Designing a minibinder against lumazine synthase

An exposed β-strand offers backbone hydrogen bonds to a partner, but water offers them too. A binder must therefore pair with the strand while also fitting the greasy patches and charged side chains around it. That was the problem posed by this site on 6,7-dimethyl-8-ribityllumazine synthase from Gemmatimonadota, an enzyme of riboflavin biosynthesis. Every structure and outcome here came from computer prediction, and none was measured at the bench.

Target sequence: MPEYTGRLGPVGRVAILVSRYHELVTGRLLEGARHCCRDARIADRHVDVFWVSGAFELPMLAEEMARSGQYACLIALGAVVRGGTPHFEFVAGETTRGLGEVSRTHVLPVGFGLLTVDTMEQALDRAGGSAGNKGYEAAEAAITAADALARIRRADAPT

Starting binder, 73 residues: MVSREEMVRVFDEFFRRLEERGLLDDIAAMAGVQDPDGRWAPLFVDRRGNLYLIEGPEAIEEQLERVRRRAAQ

Folding the sequences together gives this model.
Amino acid sequence: MPEYTGRLGPVGRVAILVSRYHELVTGRLLEGARHCCRDARIADRHVDVFWVSGAFELPMLAEEMARSGQYACLIALGAVVRGGTPHFEFVAGETTRGLGEVSRTHVLPVGFGLLTVDTMEQALDRAGGSAGNKGYEAAEAAITAADALARIRRADAPT
Amino acid sequence: MVSREEMVRVFDEFFRRLEERGLLDDIAAMAGVQDPDGRWAPLFVDRRGNLYLIEGPEAIEEQLERVRRRAAQ
Repeated sequence: MPEYTGRLGPVGRVAILVSRYHELVTGRLLEGARHCCRDARIADRHVDVFWVSGAFELPMLAEEMARSGQYACLIALGAVVRGGTPHFEFVAGETTRGLGEVSRTHVLPVGFGLLTVDTMEQALDRAGGSAGNKGYEAAEAAITAADALARIRRADAPT
Repeated sequence: MVSREEMVRVFDEFFRRLEERGLLDDIAAMAGVQDPDGRWAPLFVDRRGNLYLIEGPEAIEEQLERVRRRAAQ
């Protein structure tokens, strides 16, 4: 079975969807995602940033952005902290499932940088360390998926 | 690769098994992909950039094991 890789490059316009809940953490995730977009040579004017109040609302916004047809991929950023987020498991699970539904329904890569952690300290550690900005990881995954999708549509062989 | 309807079922099953095994945190992006012949497959990307194209229900277990192994690294 062939192995496949995508490349980090200028795939088109990108929407970054950010939850304000735990904004100190999610703002750092946004910085990482924007950094990744710059590494991909995506001009700042082609990166749109949208905010929602909480992670549970990310799938609804993702659906709206997918229906617009404007974006090569979406990047969803949020934090769900056990004990700090009412109904932790429900919010984390439903947010992730909702984002998955958007991605498969619209043939649109959706990166998700949803931190699901036990403590705020853990969330901050994963939102700015040298190897651990989940926002950068989500952006990288989404952008490389968009590149891979375009190559599969052309019937290009995996690299 | 499969019909769109089967791709949705394969996607949902792969997602469910990732969730059951605690591997969903290692996935950083998801997509549905169509080839030029109009056939479909789910595409998952882990946090290290590895891509997993799930070309049918028969590929689910193999790809789950690949995700597990790479997550353990």

In the starting model, the binder's first strand paired with the target's strand, Ala28 with target Phe112 and Met30 with target Val110. The binder's first helix lay against the target helix carrying Thr96, Arg97, Gly100 and Arg104, while its second strand reached target Glu137 and Ala141. Each mutant was made from the current lead, the best design up to that point, and compared with it. All mutations were in the binder.

G49N was expected to help greatly, and it became the current lead. Gly49, in the binder's third strand, had made no steady contact with the target. Asn49 rested against target Glu140 and Thr144 and hydrogen bonded to Thr144. A short amide probably suited this polar helix surface because it could reach the threonine without adding charge or much bulk.

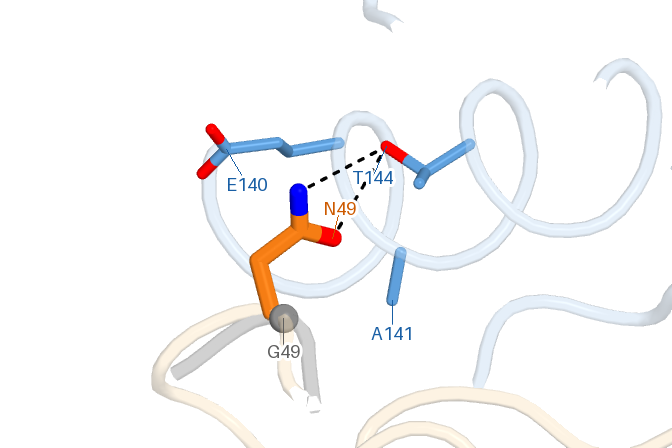
G49N beside target Glu140, Ala141 and Thr144, with the old side chain in gray, the new one in orange and target residues in blue. In every panel, a dashed line is a polar contact in that particular model; the discussion ignores those that don't recur across predictions.

P36I was expected to hurt badly and was dropped. Pro36, in a binder loop, had lain against target Arg153 and Ala155, whereas Ile36 met Ala155 and Asp156. That small shift hardly explained the loss. Proline restricts the backbone, so it may have held the loop in a useful shape.

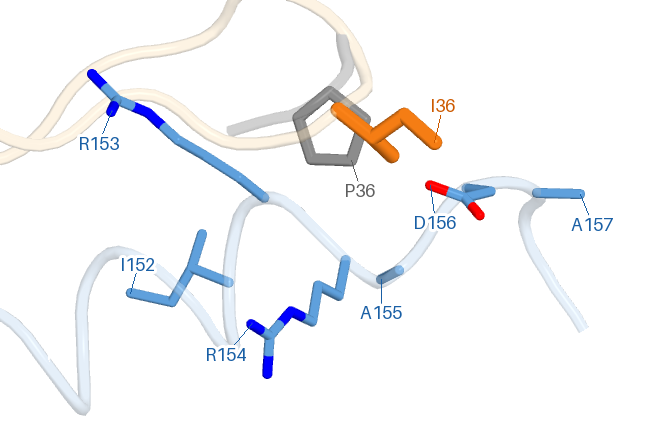
P36I with target residues Ile152 through Ala157.

For R4Q/F11E/D25W, the expectation was severe harm, and the current lead stayed. In the binder's first helix, Arg4 had hydrogen bonded to the backbone of target Thr105, and Phe11 had covered target Gly100 and Arg104. Loop residue Asp25 had only grazed the target. The mutant could not be placed reliably. Putting a charge where a ring had lain was a plausible cause, though no mutation was tested alone.

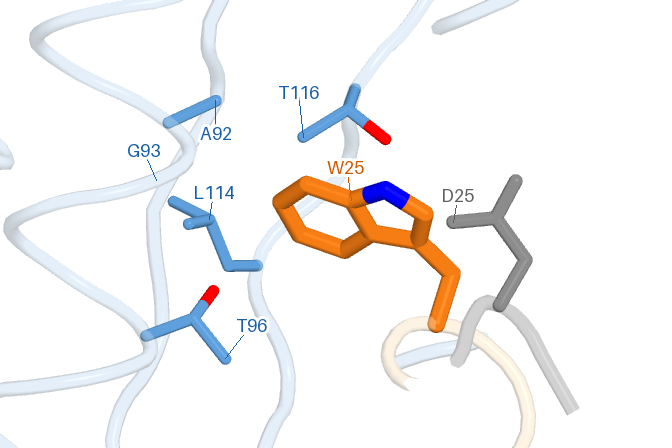
D25W near target Gly93, Thr96, Leu114 and Thr116.

R4N/I27T/A29S was expected to hurt a great deal and was set aside. The binder's Arg4 had bonded to target Thr105, Ile27 had brushed target Phe112, and Ala29 had sat against target Ala141. No dependable complex emerged. Hydroxyl groups may have been poor neighbors for those nonpolar target residues, but the shorter side chain at position 4 could also have mattered.

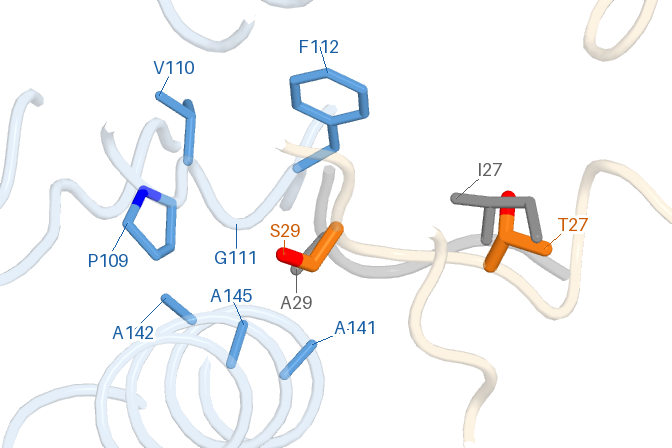
A29S and I27T near target Val110, Phe112, Ala141 and Ala145.

G32P/Q34E/Q73R was expected to help, and all three mutations were carried forward. Gly32, in the binder's first strand, had made a backbone hydrogen bond with target Ser103. Proline, which has no backbone NH, instead nestled against target Ser103, Arg104 and Val107. Binder position 34 remained at the fringe near target Ile152 and Arg153, and position 73 made no lasting contact either way. The new packing was the most visible change, but its contribution was not isolated.

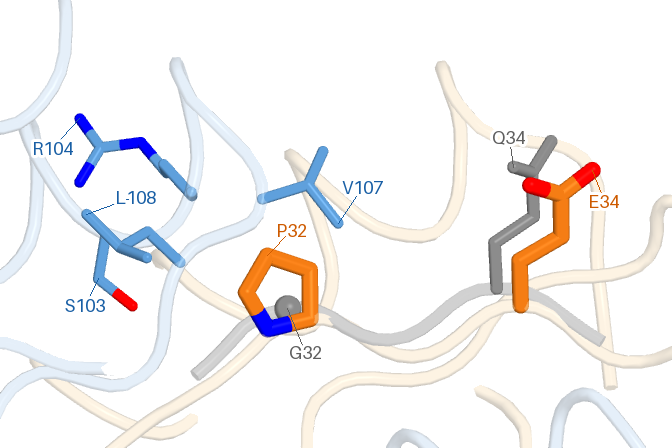
G32P and Q34E with target Ser103, Arg104, Val107 and Leu108.

A large setback was expected from D46L, which was discarded. Asp46, in the binder's second strand, had scarcely touched target Ala141, and leucine made no steady contact. Elsewhere, binder Met30 gained packing on target Gly100, but binder Arg47 lost its salt bridge to target Glu137, and binder Val33 and Leu53 lost hold of target Leu149 and Ile152. The harm seemed indirect, perhaps through a shift in how the sheet sat.

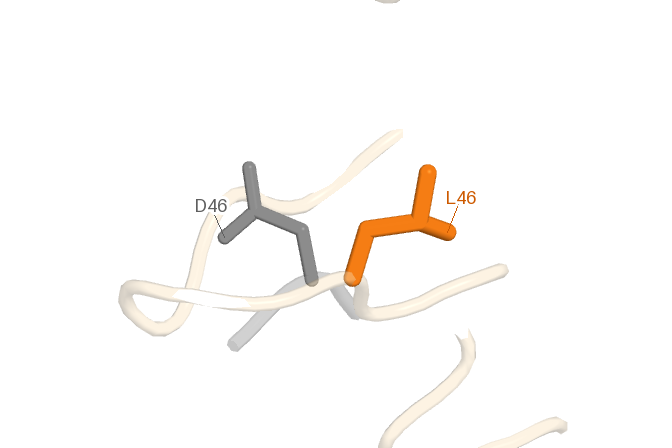
D46L, with no target residue close enough to be drawn.

L53Q was expected to hurt sharply and was not kept. Leu53, in the binder's third strand, had packed against target Ile152, which glutamine only skimmed. Binder Pro36 also moved from target Ala155 to Asp156. A polar amide may have suited this hydrophobic spot poorly, either at the interface or within the binder's own fold.

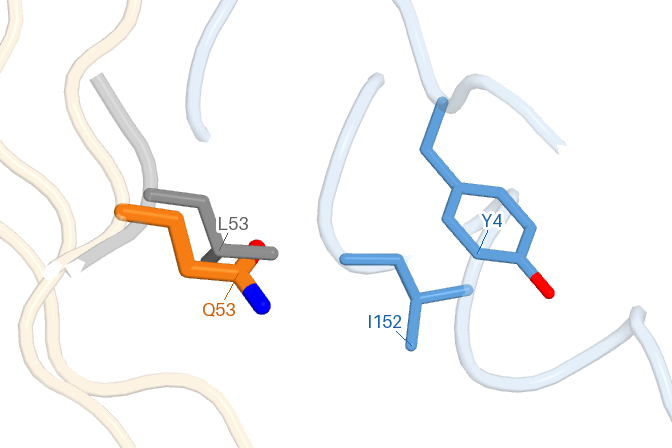
L53Q near target Tyr4 and Ile152.

With A31G/A59V/E62V, heavy damage was expected, so the current lead stood. Ala31, in the binder's first strand, had rested on target Pro109. In its second helix, Ala59 had no steady target contact and Glu62 only brushed target Met1. The mutant's placement was uncertain. Glycine may have removed useful packing and loosened the strand, or the valines may have disturbed the helix.

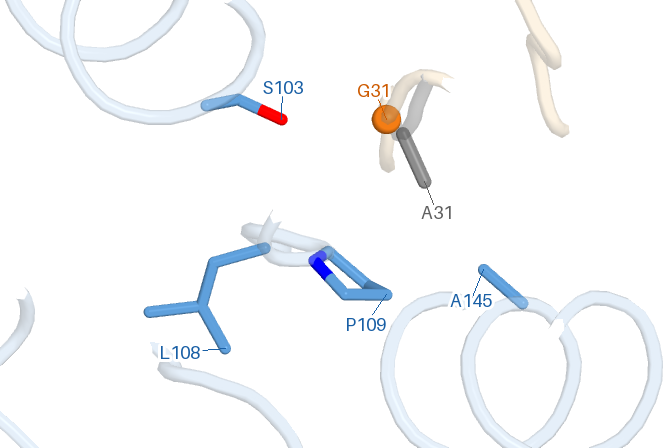
A31G near target Ser103, Leu108, Pro109 and Ala145.

D35M was expected to hurt and was left behind. Asp35, in the binder's first strand, had been a marginal neighbor of target Ile152. Methionine packed against that residue, and binder Val8 gained contact with target Arg104, but binder Leu53 lost its own contact with Ile152. The methionine may simply have replaced one hydrophobic partner with another, although the contacts did not clearly account for the decline.

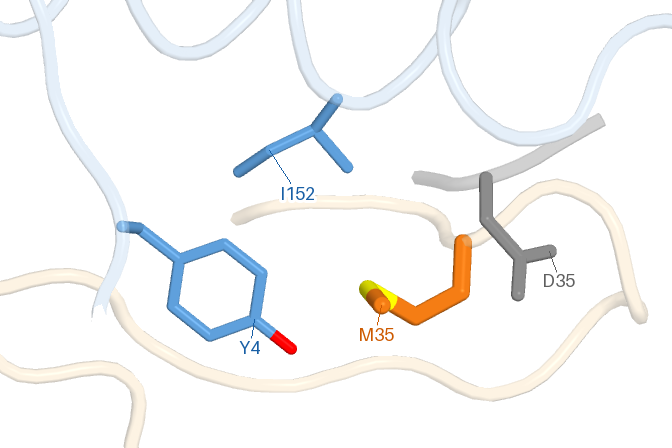
D35M beside target Tyr4 and Ile152.

A28F/P32F/D35E was expected to hurt severely and went no further. All three positions lay in the binder's first strand, where Ala28 had paired with target Phe112, Pro32 had fitted against target Ser103, Arg104 and Val107, and Asp35 had grazed target Ile152. No trustworthy binding mode was found. Strand pairing needs a close approach, which the bulky rings might have obstructed.

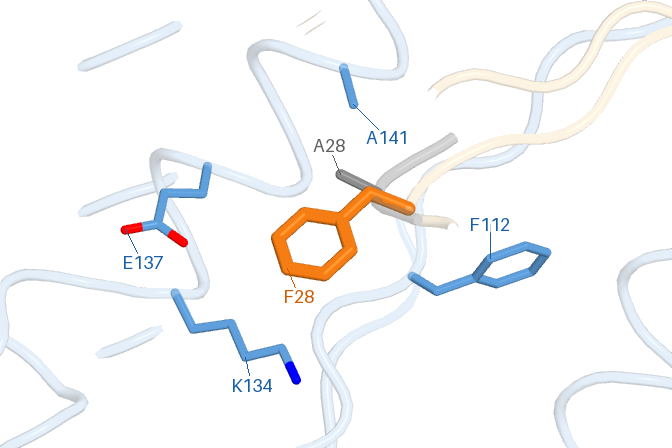
A28F among target Phe112, Lys134, Glu137 and Ala141.

Major harm was also expected of D25E/P32N/R47F, and it was rejected. The binder's Asp25 had lightly touched target Thr116 and Lys134, Pro32 had packed around target Val107, and Arg47 had formed a salt bridge with target Glu137. The mutant had no reliable position on the target. Phenylalanine could not replace that charge pair, and asparagine made position 32 polar, so either might have contributed.

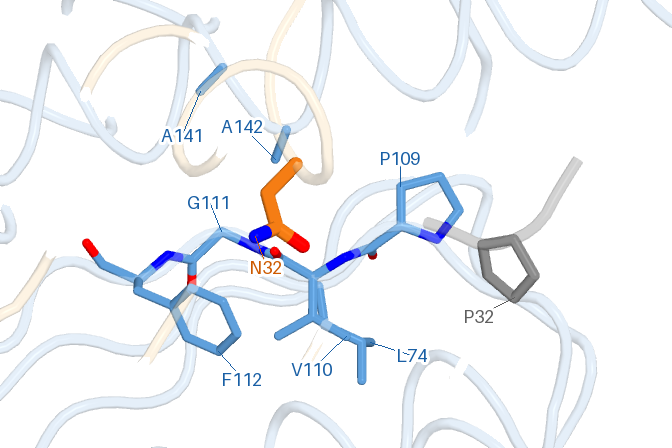
P32N, with the mutant laid onto the earlier design's pose, near target Pro109, Val110, Gly111 and Phe112.

N49Y was expected to hurt greatly, and asparagine was retained. The binder's Asn49 had lain against target Glu140 and hydrogen bonded to target Thr144, but with tyrosine the complex could not be modelled with confidence. Tyrosine can also hydrogen bond, yet its hydroxyl sits at the far end of a large ring. Since even glycine had allowed a complex, excess size was the likely problem.

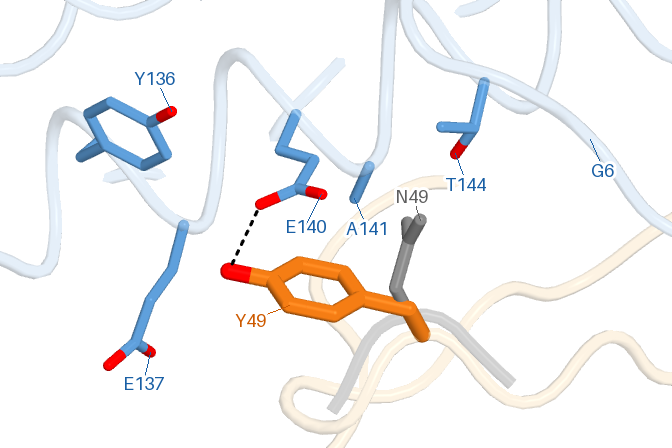
N49Y near target Tyr136, Glu137, Glu140, Ala141 and Thr144.

F15L was expected to help, and it joined the current lead. Phe15, in the binder's first helix, had packed against target Thr96 and Arg97, whereas leucine touched them and Gly100 only lightly. Meanwhile, binder Asp25 gained salt bridges to target Arg126 and Lys134, and binder Ile27 settled onto target Phe112. The smaller side chain may have let the neighboring loop seat better. Binder Leu53 lost its packing on target Ile152, which suggested that this contact was itself dispensable.

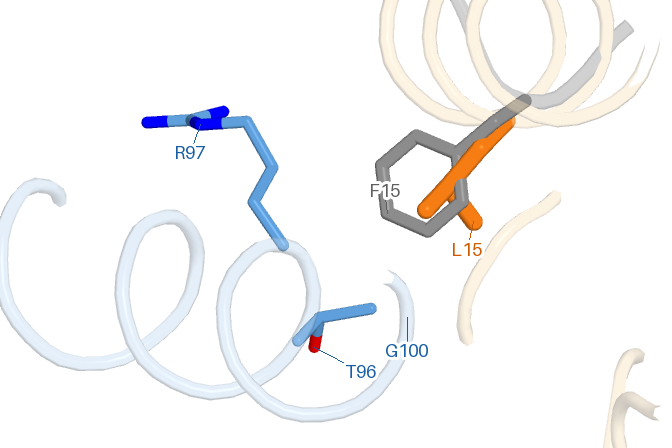
F15L facing target Thr96, Arg97 and Gly100.

F11I/M30R/E55D was expected to do serious harm and was abandoned. Binder Met30 had packed against target Leu99, Gly100 and Phe112. Arginine kept the backbone bonds and the Phe112 contact, but lost the other packing and brought a positive charge near target Arg104. Ile11 barely reached Arg104, which Phe11 had covered, and binder position 55 lost a faint contact with target Met1. The salt bridges from binder Asp12 to target Arg104 and binder Glu19 to target Arg97 also vanished. Poorer packing and charge repulsion probably outweighed small gains elsewhere.

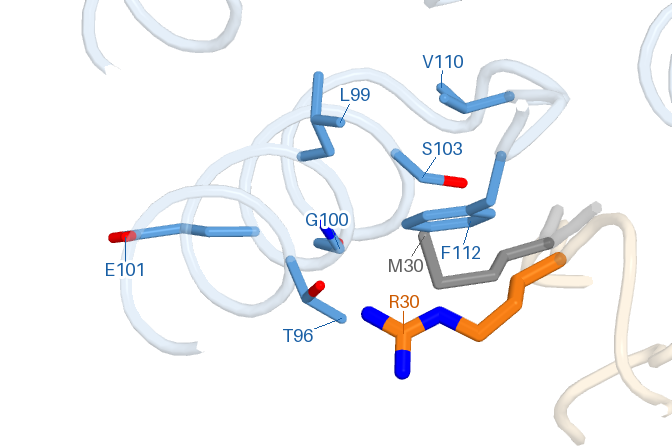
M30R among target Leu99, Gly100, Ser103, Val110 and Phe112.

For A28T/R47D/N49H, the expected effect was to hurt badly, and none of it was kept. The binder's Ala28 had paired with target Phe112, Arg47 with target Glu137, and Asn49 with target Thr144. No convincing complex remained. Aspartate would have faced a like charge at Glu137, and the other two side chains grew larger, but the blame could not be divided.

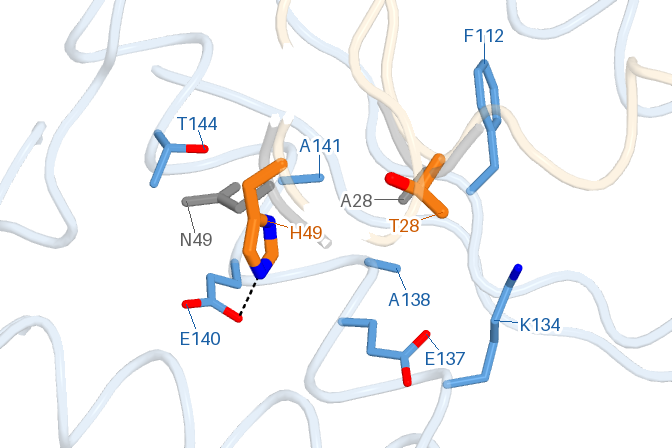
A28T and N49H near target Phe112, Glu137, Glu140 and Thr144.

A72R was expected to make little difference and was not adopted. Position 72, near the end of the binder's second helix, made no steady target contact as either alanine or arginine. The added charge apparently had no partner there.

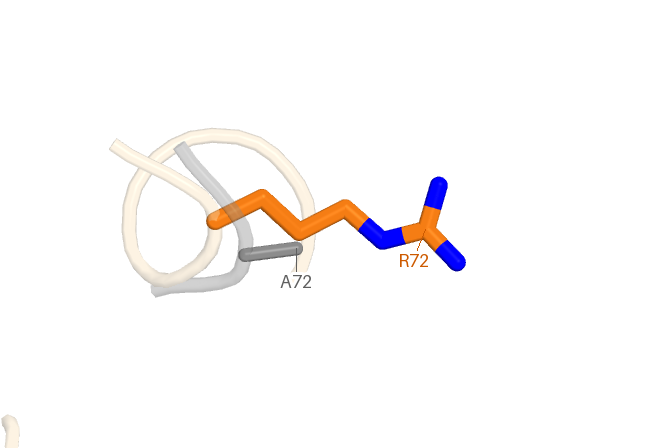
A72R, with no target residue near enough to be shown.

L15F/D35N/L43I was expected to hurt heavily, leaving the current lead unchanged. The restored binder Phe15 again packed against target Thr96 and Arg97, while binder Ile27 lost its packing on target Phe112 and binder Met30 on target Leu99 and Gly100. In the second strand, Leu43 had rested on target Ala145, but isoleucine only brushed target Ile152, as did both side chains at binder position 35. The result fitted the earlier preference for Leu15, though the other mutations may have added to the loss.

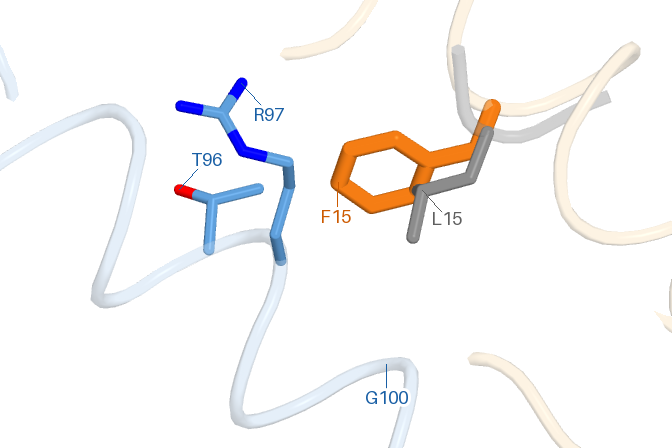
L15F beside target Thr96, Arg97 and Gly100.

F11Q/D12W/P32V was expected to hurt and was passed over. Binder Gln11 kept the packing of Phe11 and added hydrogen bonds to target Ser103, Arg104 and the backbone of Gly100. Trp12 leaned on target Arg97, giving up the salt bridge from Asp12 to Arg104. Val32 kept proline's contacts with target Arg104 and Val107 but not Ser103, and binder Met30 lost its backbone bond to Ser103. The new hydrogen bonds, which compete with water, may not have repaid these losses.

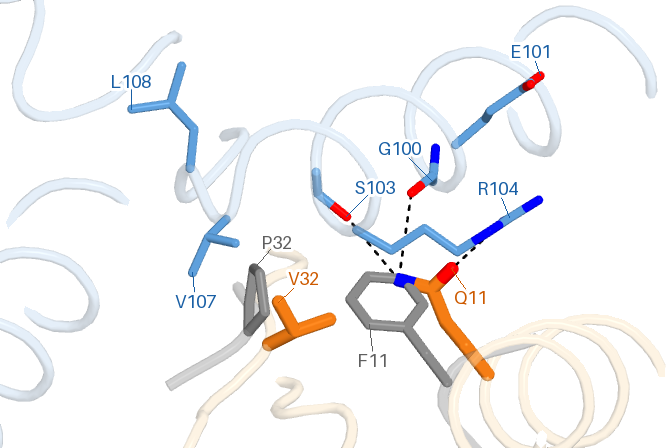
P32V and F11Q near target Gly100, Ser103, Arg104 and Val107.

I27L/P32V/D46F was expected to help and became the current lead. Binder Leu27 kept isoleucine's packing on target Phe112 and added a backbone hydrogen bond to target Lys134. Val32 packed against target Arg104 and Val107, while Phe46 made no steady contact. Binder Leu24 also bonded to Lys134, Leu15 packed on target Thr96, and Arg47 reached the backbone of target Ala131. Binder Asp25 lost its salt bridge to Lys134, and packing on target Ile152 and Arg153 thinned. A better seated loop may have explained the gain, but no mutation could be credited alone. The contacts did not show why Phe46 was tolerated here when leucine had been costly.

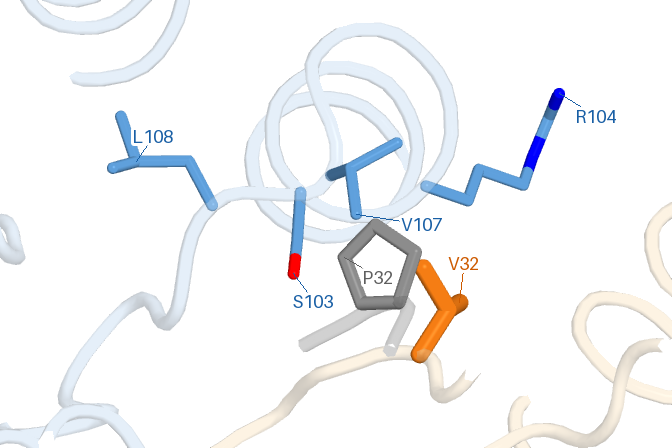
P32V against target Ser103, Arg104, Val107 and Leu108.

That mutant was the best overall. It carried F15L/I27L/G32V/Q34E/D46F/G49N/Q73R relative to the start, had a confidently modelled interface, and was predicted to be a far better binder.

Final binder: MVSREEMVRVFDEFLRRLEERGLLDDLAAMAVVEDPDGRWAPLFVFRRNNLYLIEGPEAIEEQLERVRRRAAR

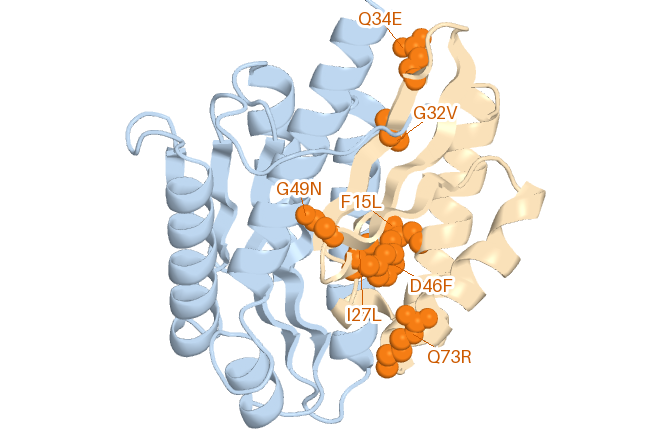
The whole final complex, with the target in pale blue, the binder in pale orange and side chains that differ from the start as orange spheres.

The predictions favored a binder built on backbone pairing with target Val110 and Phe112. Along the pairing strand, the best designs kept alanine at binder positions 28, 29 and 31, methionine at 30 against target Leu99, Gly100 and Phe112, and compact proline or valine at 32 against target Val107. Around it, they held Phe11 over target Gly100, Leu27 on target Phe112 and Pro36 in the loop. The clearest single preferences were for asparagine at binder position 49, bonding to target Thr144, and leucine over phenylalanine at 15.

The favored designs also matched the target's charges, with binder Asp12, Glu19 and Asp25 facing target Arg104, Arg97 and Arg126, and binder Arg47 facing target Glu137, although none of these pairs was tested alone. The predictions argued against a large ring at binder position 49, glutamine at 53, methionine at 35 and leucine at 46. More tentatively, since the evidence came from combined mutations, they disfavored bulky or charged side chains at positions 28 to 32 and the loss of those salt bridges.